# Covering a Greasy Helical Patch on Aryl-Sulfate Sulfotransferase

## The surface being covered

The patch of target that this binder covers is mostly helical. Its middle is apolar, with aliphatic side chains and two aromatic ones, and charged residues of both signs lie around it. The target is an alphaproteobacterial aryl-sulfate sulfotransferase, perhaps only one domain of it. The binder is a 92-residue minibinder. Every structure and every outcome here is computed, read from modelled complexes and the scores of their interfaces; none is measured.

Target sequence: MRKRSLTISGHRTSIALEPAFWDALERMAASRGLTVPQLIARIDEERAEPNLSSSLRVAILGWALSERL

Starting binder sequence: SEREKKELIRIFGRRSLKDPEEYRRAIKRVIKRVVRAAKRNLGKFEILMEAARILLEAAKAAAAEQGVEDEDDEEFERLMREAEEEYARRLS

The predicted pose of the binder on its target:
Amino acid sequence: MRKRSLTISGHRTSIALEPAFWDALERMAASRGLTVPQLIARIDEERAEPNLSSSLRVAILGWALSERL
Amino acid sequence: SEREKKELIRIFGRRSLKDPEEYRRAIKRVIKRVVRAAKRNLGKFEILMEAARILLEAAKAAAAEQGVEDEDDEEFERLMREAEEEYARRLS
């Protein structure tokens, strides 16, 4: 578990994810031409879960299971 | 993968089901999908295998809370270990 403090949509937010999932977010953001905070903000707007970390894990696993870059 | 996304949301969003045994079975179905996907997509192998390990630990924790022992935990650990060994051979 690795905790990072990021500014998301103008607010400081602390997020804890496994290191491999941080790597996945970086790869997802790069392939979309976004920064990691920008990607997280978009996932947060589409939130399927009340908890942001849970929403990120779902998005990351969905991406990993797809053929998308 | 809209279908896969919906199944993931159901499992993660619920955090538990009315029937805890159904919850554990659902987790194990997802583990099998994840390991198979990792074998097909080596560019995402490490991410997918980490997800599989997290899911197996969640299933073990749920079983422990209910005082049961899942007979197939060793089978899943072997499945994942064999996939990792195959991945390592392909990189060499």

In the starting model, binder helix 1 places Leu8, Ile9 and Phe12 against target residues that include Val58 and Leu61. Helix 2 adds Val34, also on target Leu61. Helix 3 lays Ile47, Leu48, Glu50, Ala51 and Ile54 along the target from Trp63 and Leu65 to Phe21 and Glu18. Between helices 2 and 3, the backbone of Gly43 hydrogen-bonds to target Arg27, and the Lys44 side chain hydrogen-bonds to the target backbone at Trp63, Ser66 and Arg68. This is the first incumbent.

## Helix 1, helix 3 and the loop at Lys44

The first design makes four changes: leucine in place of Ile9, serine in place of Gly13, glutamine in place of Ile47 and asparagine in place of Glu50. Engagement of the target by this variant is predicted to wane sharply, and the incumbent stays. Ile47 had packed against target Ala24 and Trp63, and Glu50 against target Ala20. The new model is too uncertain to show replacement contacts. Polar glutamine probably suits Ile47's apolar site poorly, but the four changes cannot be separated.

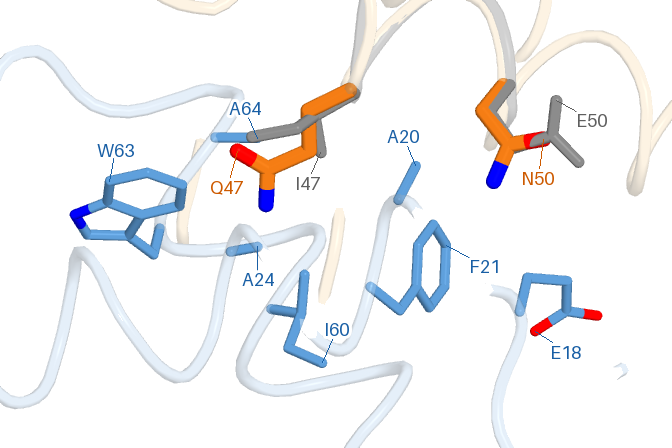
Glutamine in place of Ile47 and asparagine in place of Glu50 (new side chains orange, old ones gray), laid onto the earlier pose beside target Ala20, Phe21, Ala24 and Trp63 (blue). Each close-up shows one of several predicted models, with close polar atoms joined by dashes; the text goes by what most predictions agree on, which may be fewer bonds.

The next design puts aspartate in place of Glu4 and leucine in place of Lys44. In our computational screen, the pair is predicted to weaken binding, so neither change is kept. Leu44 still packs on target Trp63 and Ala64 and adds Glu67, but it cannot replace the lysine's hydrogen bonds to the target backbone. That loss is a likely contributor. Glu4 had only grazed target Leu65, and Asp4 makes no lasting contact.

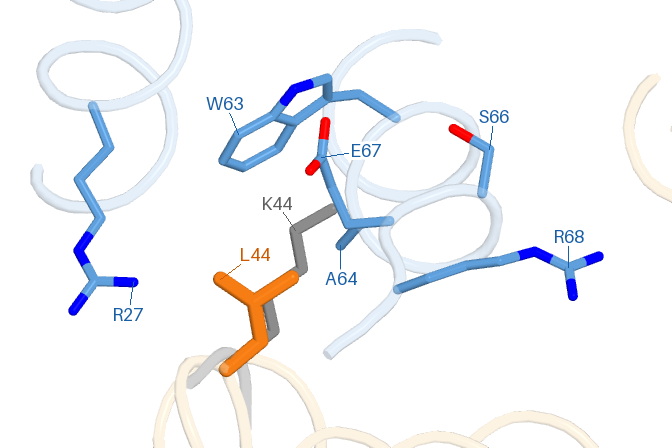
Leucine in place of Lys44, near target Trp63, Ala64, Ser66, Glu67 and Arg68.

Next comes a single change, tyrosine in place of Ile47. Relative to the incumbent, predicted binding deteriorates greatly, and isoleucine stays. Its packing on target Ala24 and Trp63 has no dependable counterpart in the new model. Tyrosine is larger and carries a polar hydroxyl, so a plausible reading is that it fits this apolar site badly.

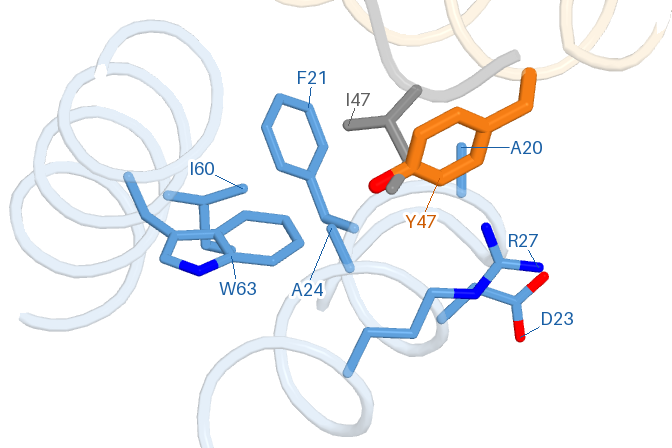
Tyrosine in place of Ile47, near target Ala20, Phe21, Ala24, Arg27 and Trp63.

Another design combines tyrosine in place of Gly13 with proline in place of Lys44. It is predicted to engage the target far less strongly than the incumbent does, and both changes are dropped. Proline has no charged group with which to make the lysine's hydrogen bonds, which may be part of the cost. Gly13 had merely grazed target Glu49, and tyrosine brings much more bulk there. The pairing leaves their shares unknown, and the model is too unsure to help.

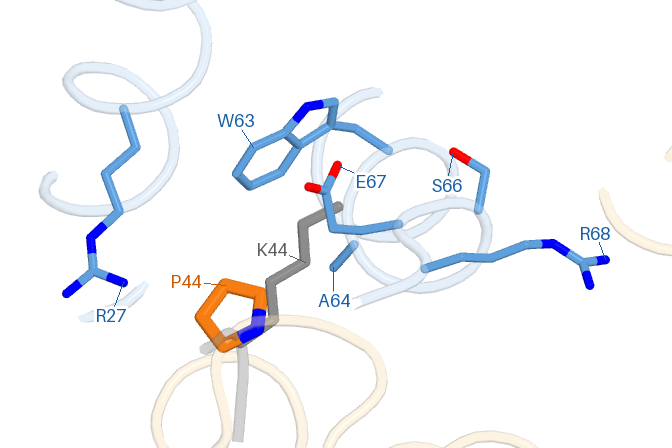
Proline in place of Lys44, near target Trp63, Ala64, Ser66 and Arg68.

The following design places arginine at two sites, in place of Lys44 and in place of Glu50. Our calculations indicate that the pair strongly disfavors complex formation, and the incumbent stands. Arginine keeps the positive charge at position 44, so charge alone does not seem to be enough there. At position 50 it brings a long, charged side chain to a spot beside target Ala20. With no trustworthy pose, the fault cannot be assigned to either.

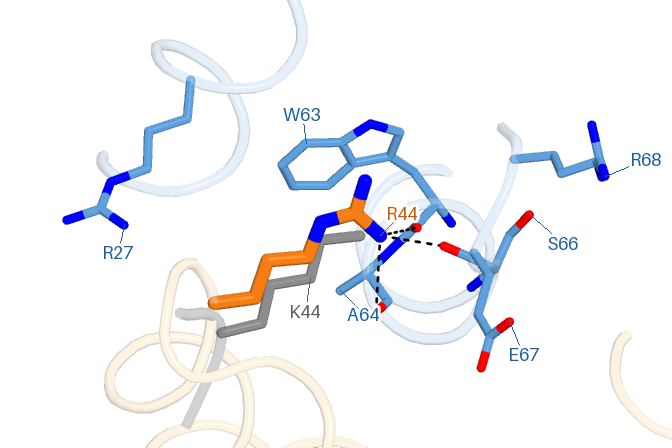
Arginine in place of Lys44, near target Trp63, Ala64, Ser66, Glu67 and Arg68.

Glutamine in place of Leu48 is tried alone. Its predicted affinity, set against the incumbent, comes out far behind, and leucine remains. Leu48 packs on target Ala64 and Leu65. Glutamine is similar in length but polar, so the likely problem is a polar group facing an apolar surface, though the model gives no reliable new contacts.

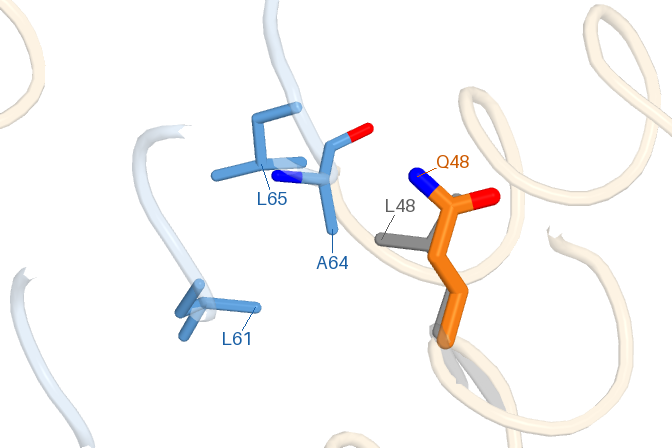
Glutamine in place of Leu48, laid onto the earlier pose beside target Leu61, Ala64 and Leu65.

## The far end of helix 3

This design puts lysine in place of Arg53 and valine in place of Ile54. Engagement of the target is predicted to intensify, and both changes enter the new incumbent. The contacts do not explain the gain: position 53 has no lasting target contact before or after, while Val54 keeps Glu18 but gives up the isoleucine's packing on Phe21. Both swaps are mild, one preserving charge and the other an apolar side chain.

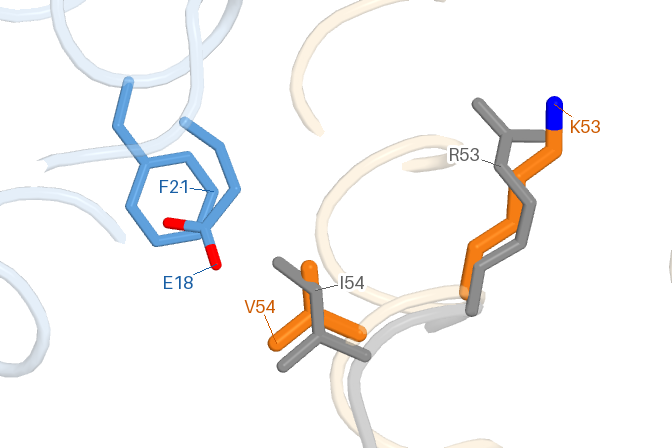
Valine in place of Ile54 and lysine in place of Arg53, near target Glu18 and Phe21.

## Helix 1 again, then the loop and its neighbors

Leucine in place of Lys5 is now paired with serine in place of Phe12. In our computational screen, the pair is predicted to leave binding about unchanged, so the incumbent stays. Phe12 had packed on target Arg57, Val58 and Leu61, and Ser12 holds none of them; Leu8 also leaves Val58 and Leu61. In exchange, Leu5 packs on Leu65, Ile9 on Leu61 and Val54 on Phe21, while binder Arg10 forms a salt bridge with target Glu49. These gains may offset the loss of the aromatic ring.

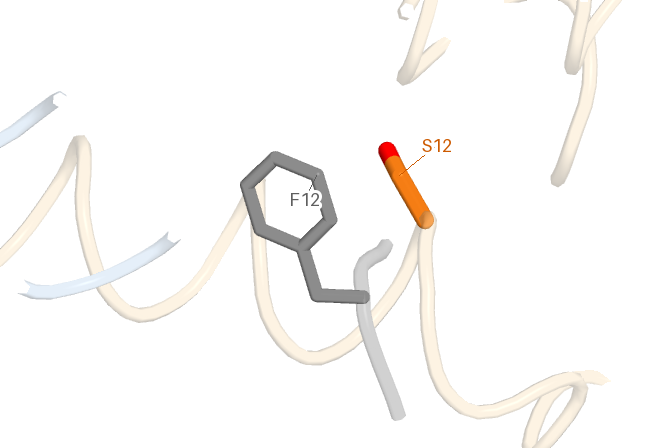
Serine in place of Phe12, with the old binder laid onto the new pose and no target residue close enough to draw.

Four changes come next: leucine in place of Val30, serine in place of Asn41, aspartate in place of Gly43 and phenylalanine in place of Leu48. Relative to the incumbent, predicted binding deteriorates greatly, and none is kept. Phe48 holds target Ala64 and Leu65 and even adds Leu61, and the backbone at position 43 still bonds to Arg27. Lys44, however, loses its packing on Trp63 and its hydrogen bonds to the backbone of Trp63 and Ser66. That disruption may matter, but its source among the four is unclear.

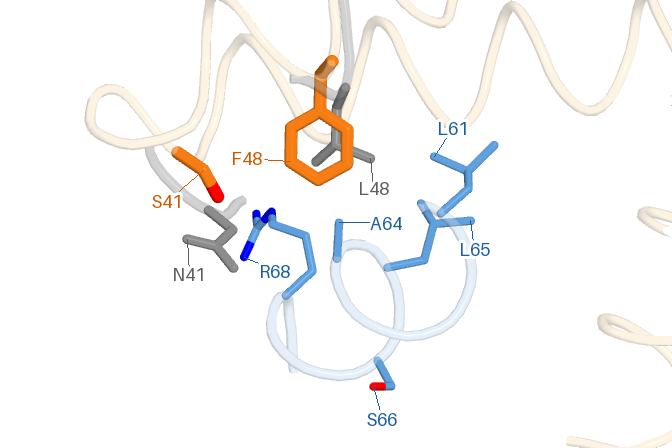
Phenylalanine in place of Leu48 and serine in place of Asn41, near target Leu61, Ala64, Leu65, Ser66 and Arg68.

Leucine in place of Glu4 then joins proline in place of Glu46. This variant is predicted to engage the target about as strongly as the incumbent does, which therefore stays. Leu4 gains packing on target Glu67, Pro46 just reaches Ala20, and binder Arg33 forms a salt bridge with Glu67. Lys44 meanwhile loses its hydrogen bonds to the backbone of Ser66 and Arg68, so gains and losses may roughly cancel.

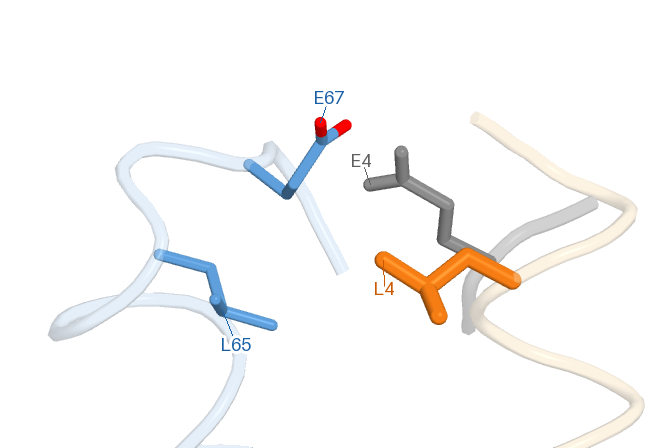
Leucine in place of Glu4, near target Leu65 and Glu67.

## The faces of helices 2 and 3

This design has leucine in place of Lys5, leucine in place of Val34, valine in place of Ile47 and glycine in place of Ala51. Our calculations indicate that the set favors complex formation, and all four changes join the incumbent. Val47 leaves target Arg27 and Trp63 but keeps Ala24 and adds Ala20 and Phe21. Leu34 packs on Leu65 instead of Leu61, and Gly51 makes only slight contact where alanine had packed. A smaller apolar side chain at position 47 may help, but the set does not isolate it.

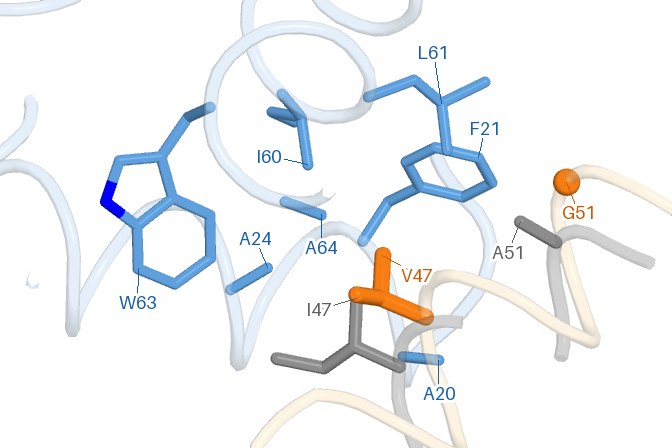
Valine in place of Ile47 and glycine in place of Ala51, near target Ala20, Phe21, Ala24, Leu61 and Trp63.

Arginine in place of Glu46 is next combined with phenylalanine in place of Leu48. The predicted affinity, set against the incumbent, comes out far behind, and both changes are dropped. Glu46 sits near target Asp23, a like charge, so arginine might have been expected to help. Phenylalanine's extra size at position 48 is one possible cause, but the pair does not settle it, and the new pose is unreliable.

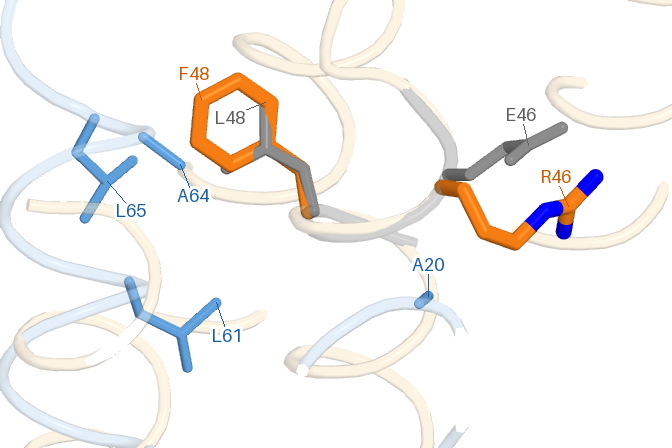
Phenylalanine in place of Leu48 and arginine in place of Glu46, laid onto the earlier pose beside target Ala20, Leu61, Ala64 and Leu65.

## The end of helix 1 and its surroundings

Histidine in place of Gly13 is a lone change. Engagement of the target is predicted to wane sharply, and glycine stays. The binder settles in a different pose, where His13 has no lasting contact. Glycine has no side chain, so the added bulk is the likely difficulty.

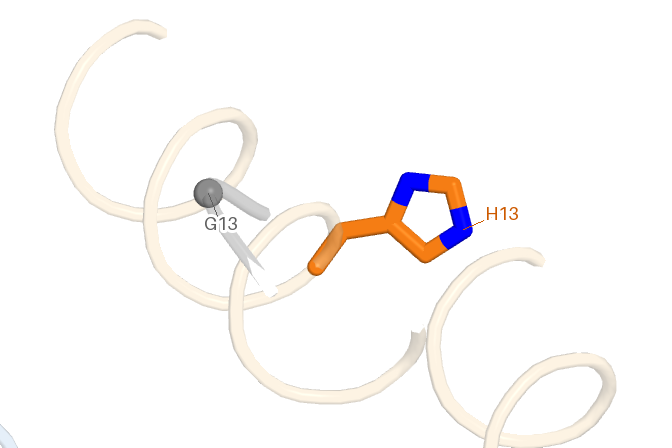
Histidine in place of Gly13, with the old binder laid onto the new pose and no target residue close enough to draw.

Glutamine in place of Arg15 is then paired with aspartate in place of Gly51. In our computational screen, the pair is predicted to weaken binding greatly, and the incumbent holds. The pose shifts again. Gln15 gains a hydrogen bond to target Glu18, while Asp51 only grazes Leu65. A charged side chain where glycine had touched apolar Phe21 and Leu61 may be unwelcome, though the pair hides each share.

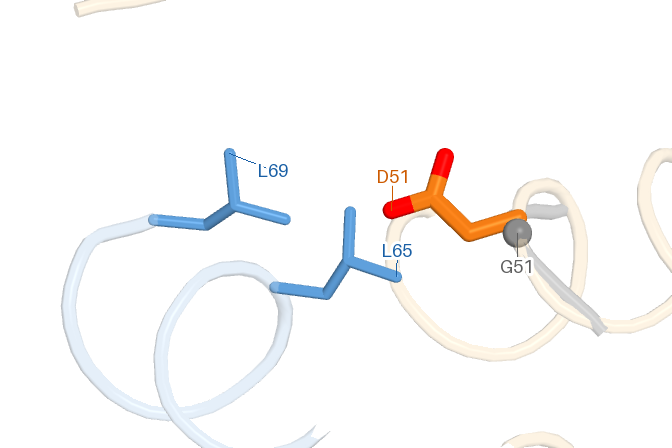
Aspartate in place of Gly51, with the old binder laid onto the new pose near target Leu65 and Leu69.

Phenylalanine in place of Leu8 accompanies glutamate in place of Arg33. Relative to the incumbent, predicted binding deteriorates, and neither change is kept. Leu8 had packed on target Val58 and Leu61; Phe8 holds neither, perhaps because it is too large. Phe12 also leaves Leu61 and Val47 leaves Ala20, although Ile9 gains Val58. Glu33 loses a slight touch on Leu65.

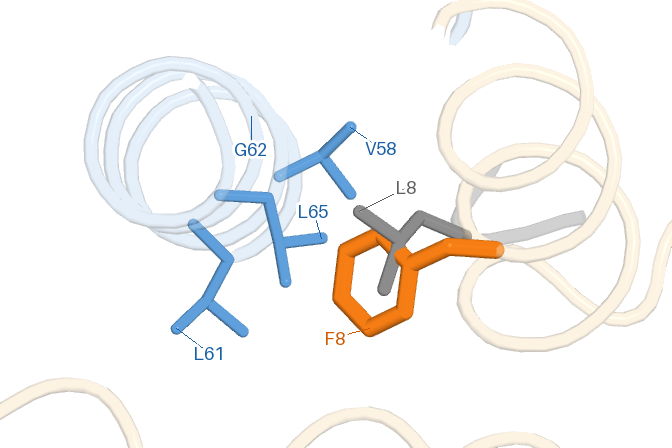
Phenylalanine in place of Leu8, near target Val58, Leu61, Gly62 and Leu65.

## Position 50 on helix 3

Here the only change is alanine in place of Glu50. The variant is predicted to engage the target more strongly than the incumbent does, and it takes over that role. Glu50 had packed on target Glu18, Ala20 and Phe21, with its charge close to the like charge of Glu18. Ala50 keeps only Phe21. Relief from that repulsion is a reasonable explanation, and it outweighs the lost packing in the prediction.

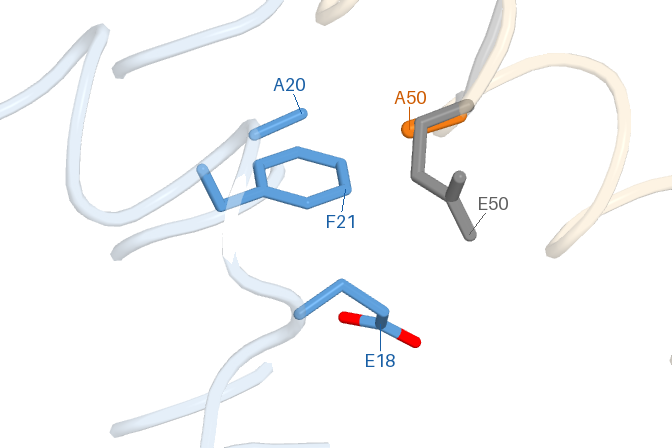
Alanine in place of Glu50, near target Glu18, Ala20 and Phe21.

## The finished interface

The best design overall is this alanine variant, predicted to bind far better than the starting binder. It carries Leu5, Leu34, Val47, Ala50, Gly51, Lys53 and Val54.

Final binder sequence: SERELKELIRIFGRRSLKDPEEYRRAIKRVIKRLVRAAKRNLGKFEVLMAGAKVLLEAAKAAAAEQGVEDEDDEEFERLMREAEEEYARRLS

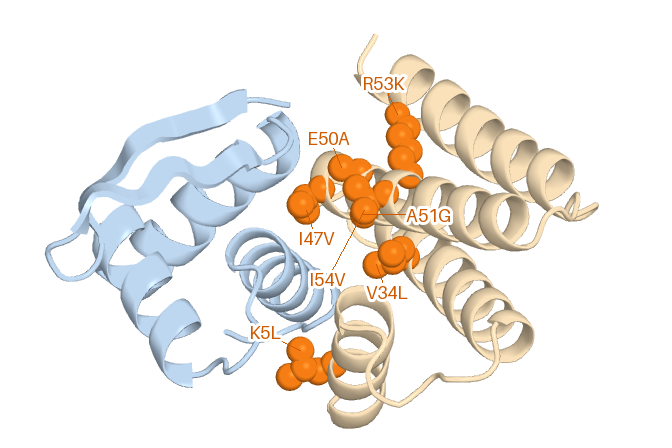
The whole final complex, target pale blue and binder pale orange, with side chains that differ from the start shown as orange spheres.

## What this target wants from a binder

The predictions favor an apolar stripe along helix 3. Position 47 wants a modest aliphatic side chain: valine arrives in a successful set, while tyrosine alone fails badly. Position 48 wants leucine; glutamine alone is very costly, and phenylalanine appears only in failing combinations. Position 50 favors small, uncharged alanine near target Glu18 and Phe21. Asparagine and arginine fare badly there, but only alongside other changes.

In the loop, lysine at position 44 is the safest choice, since it joins apolar packing to hydrogen bonds with the target backbone. Leucine, proline and arginine all accompany losses, though never alone. On helix 1, the predictions favor leucine at position 8 and glycine at position 13, where histidine alone is enough to upset the pose. Phe12 packs well, yet its loss can apparently be offset. On helix 2, leucine at position 34 reaches target Leu65, with its own share of the gain unproven.

Above all, avoid polar or oversized side chains against the apolar patch, and avoid negative charge beside target Glu18. Contact lists alone are an imperfect guide: some predicted gains come with fewer contacts.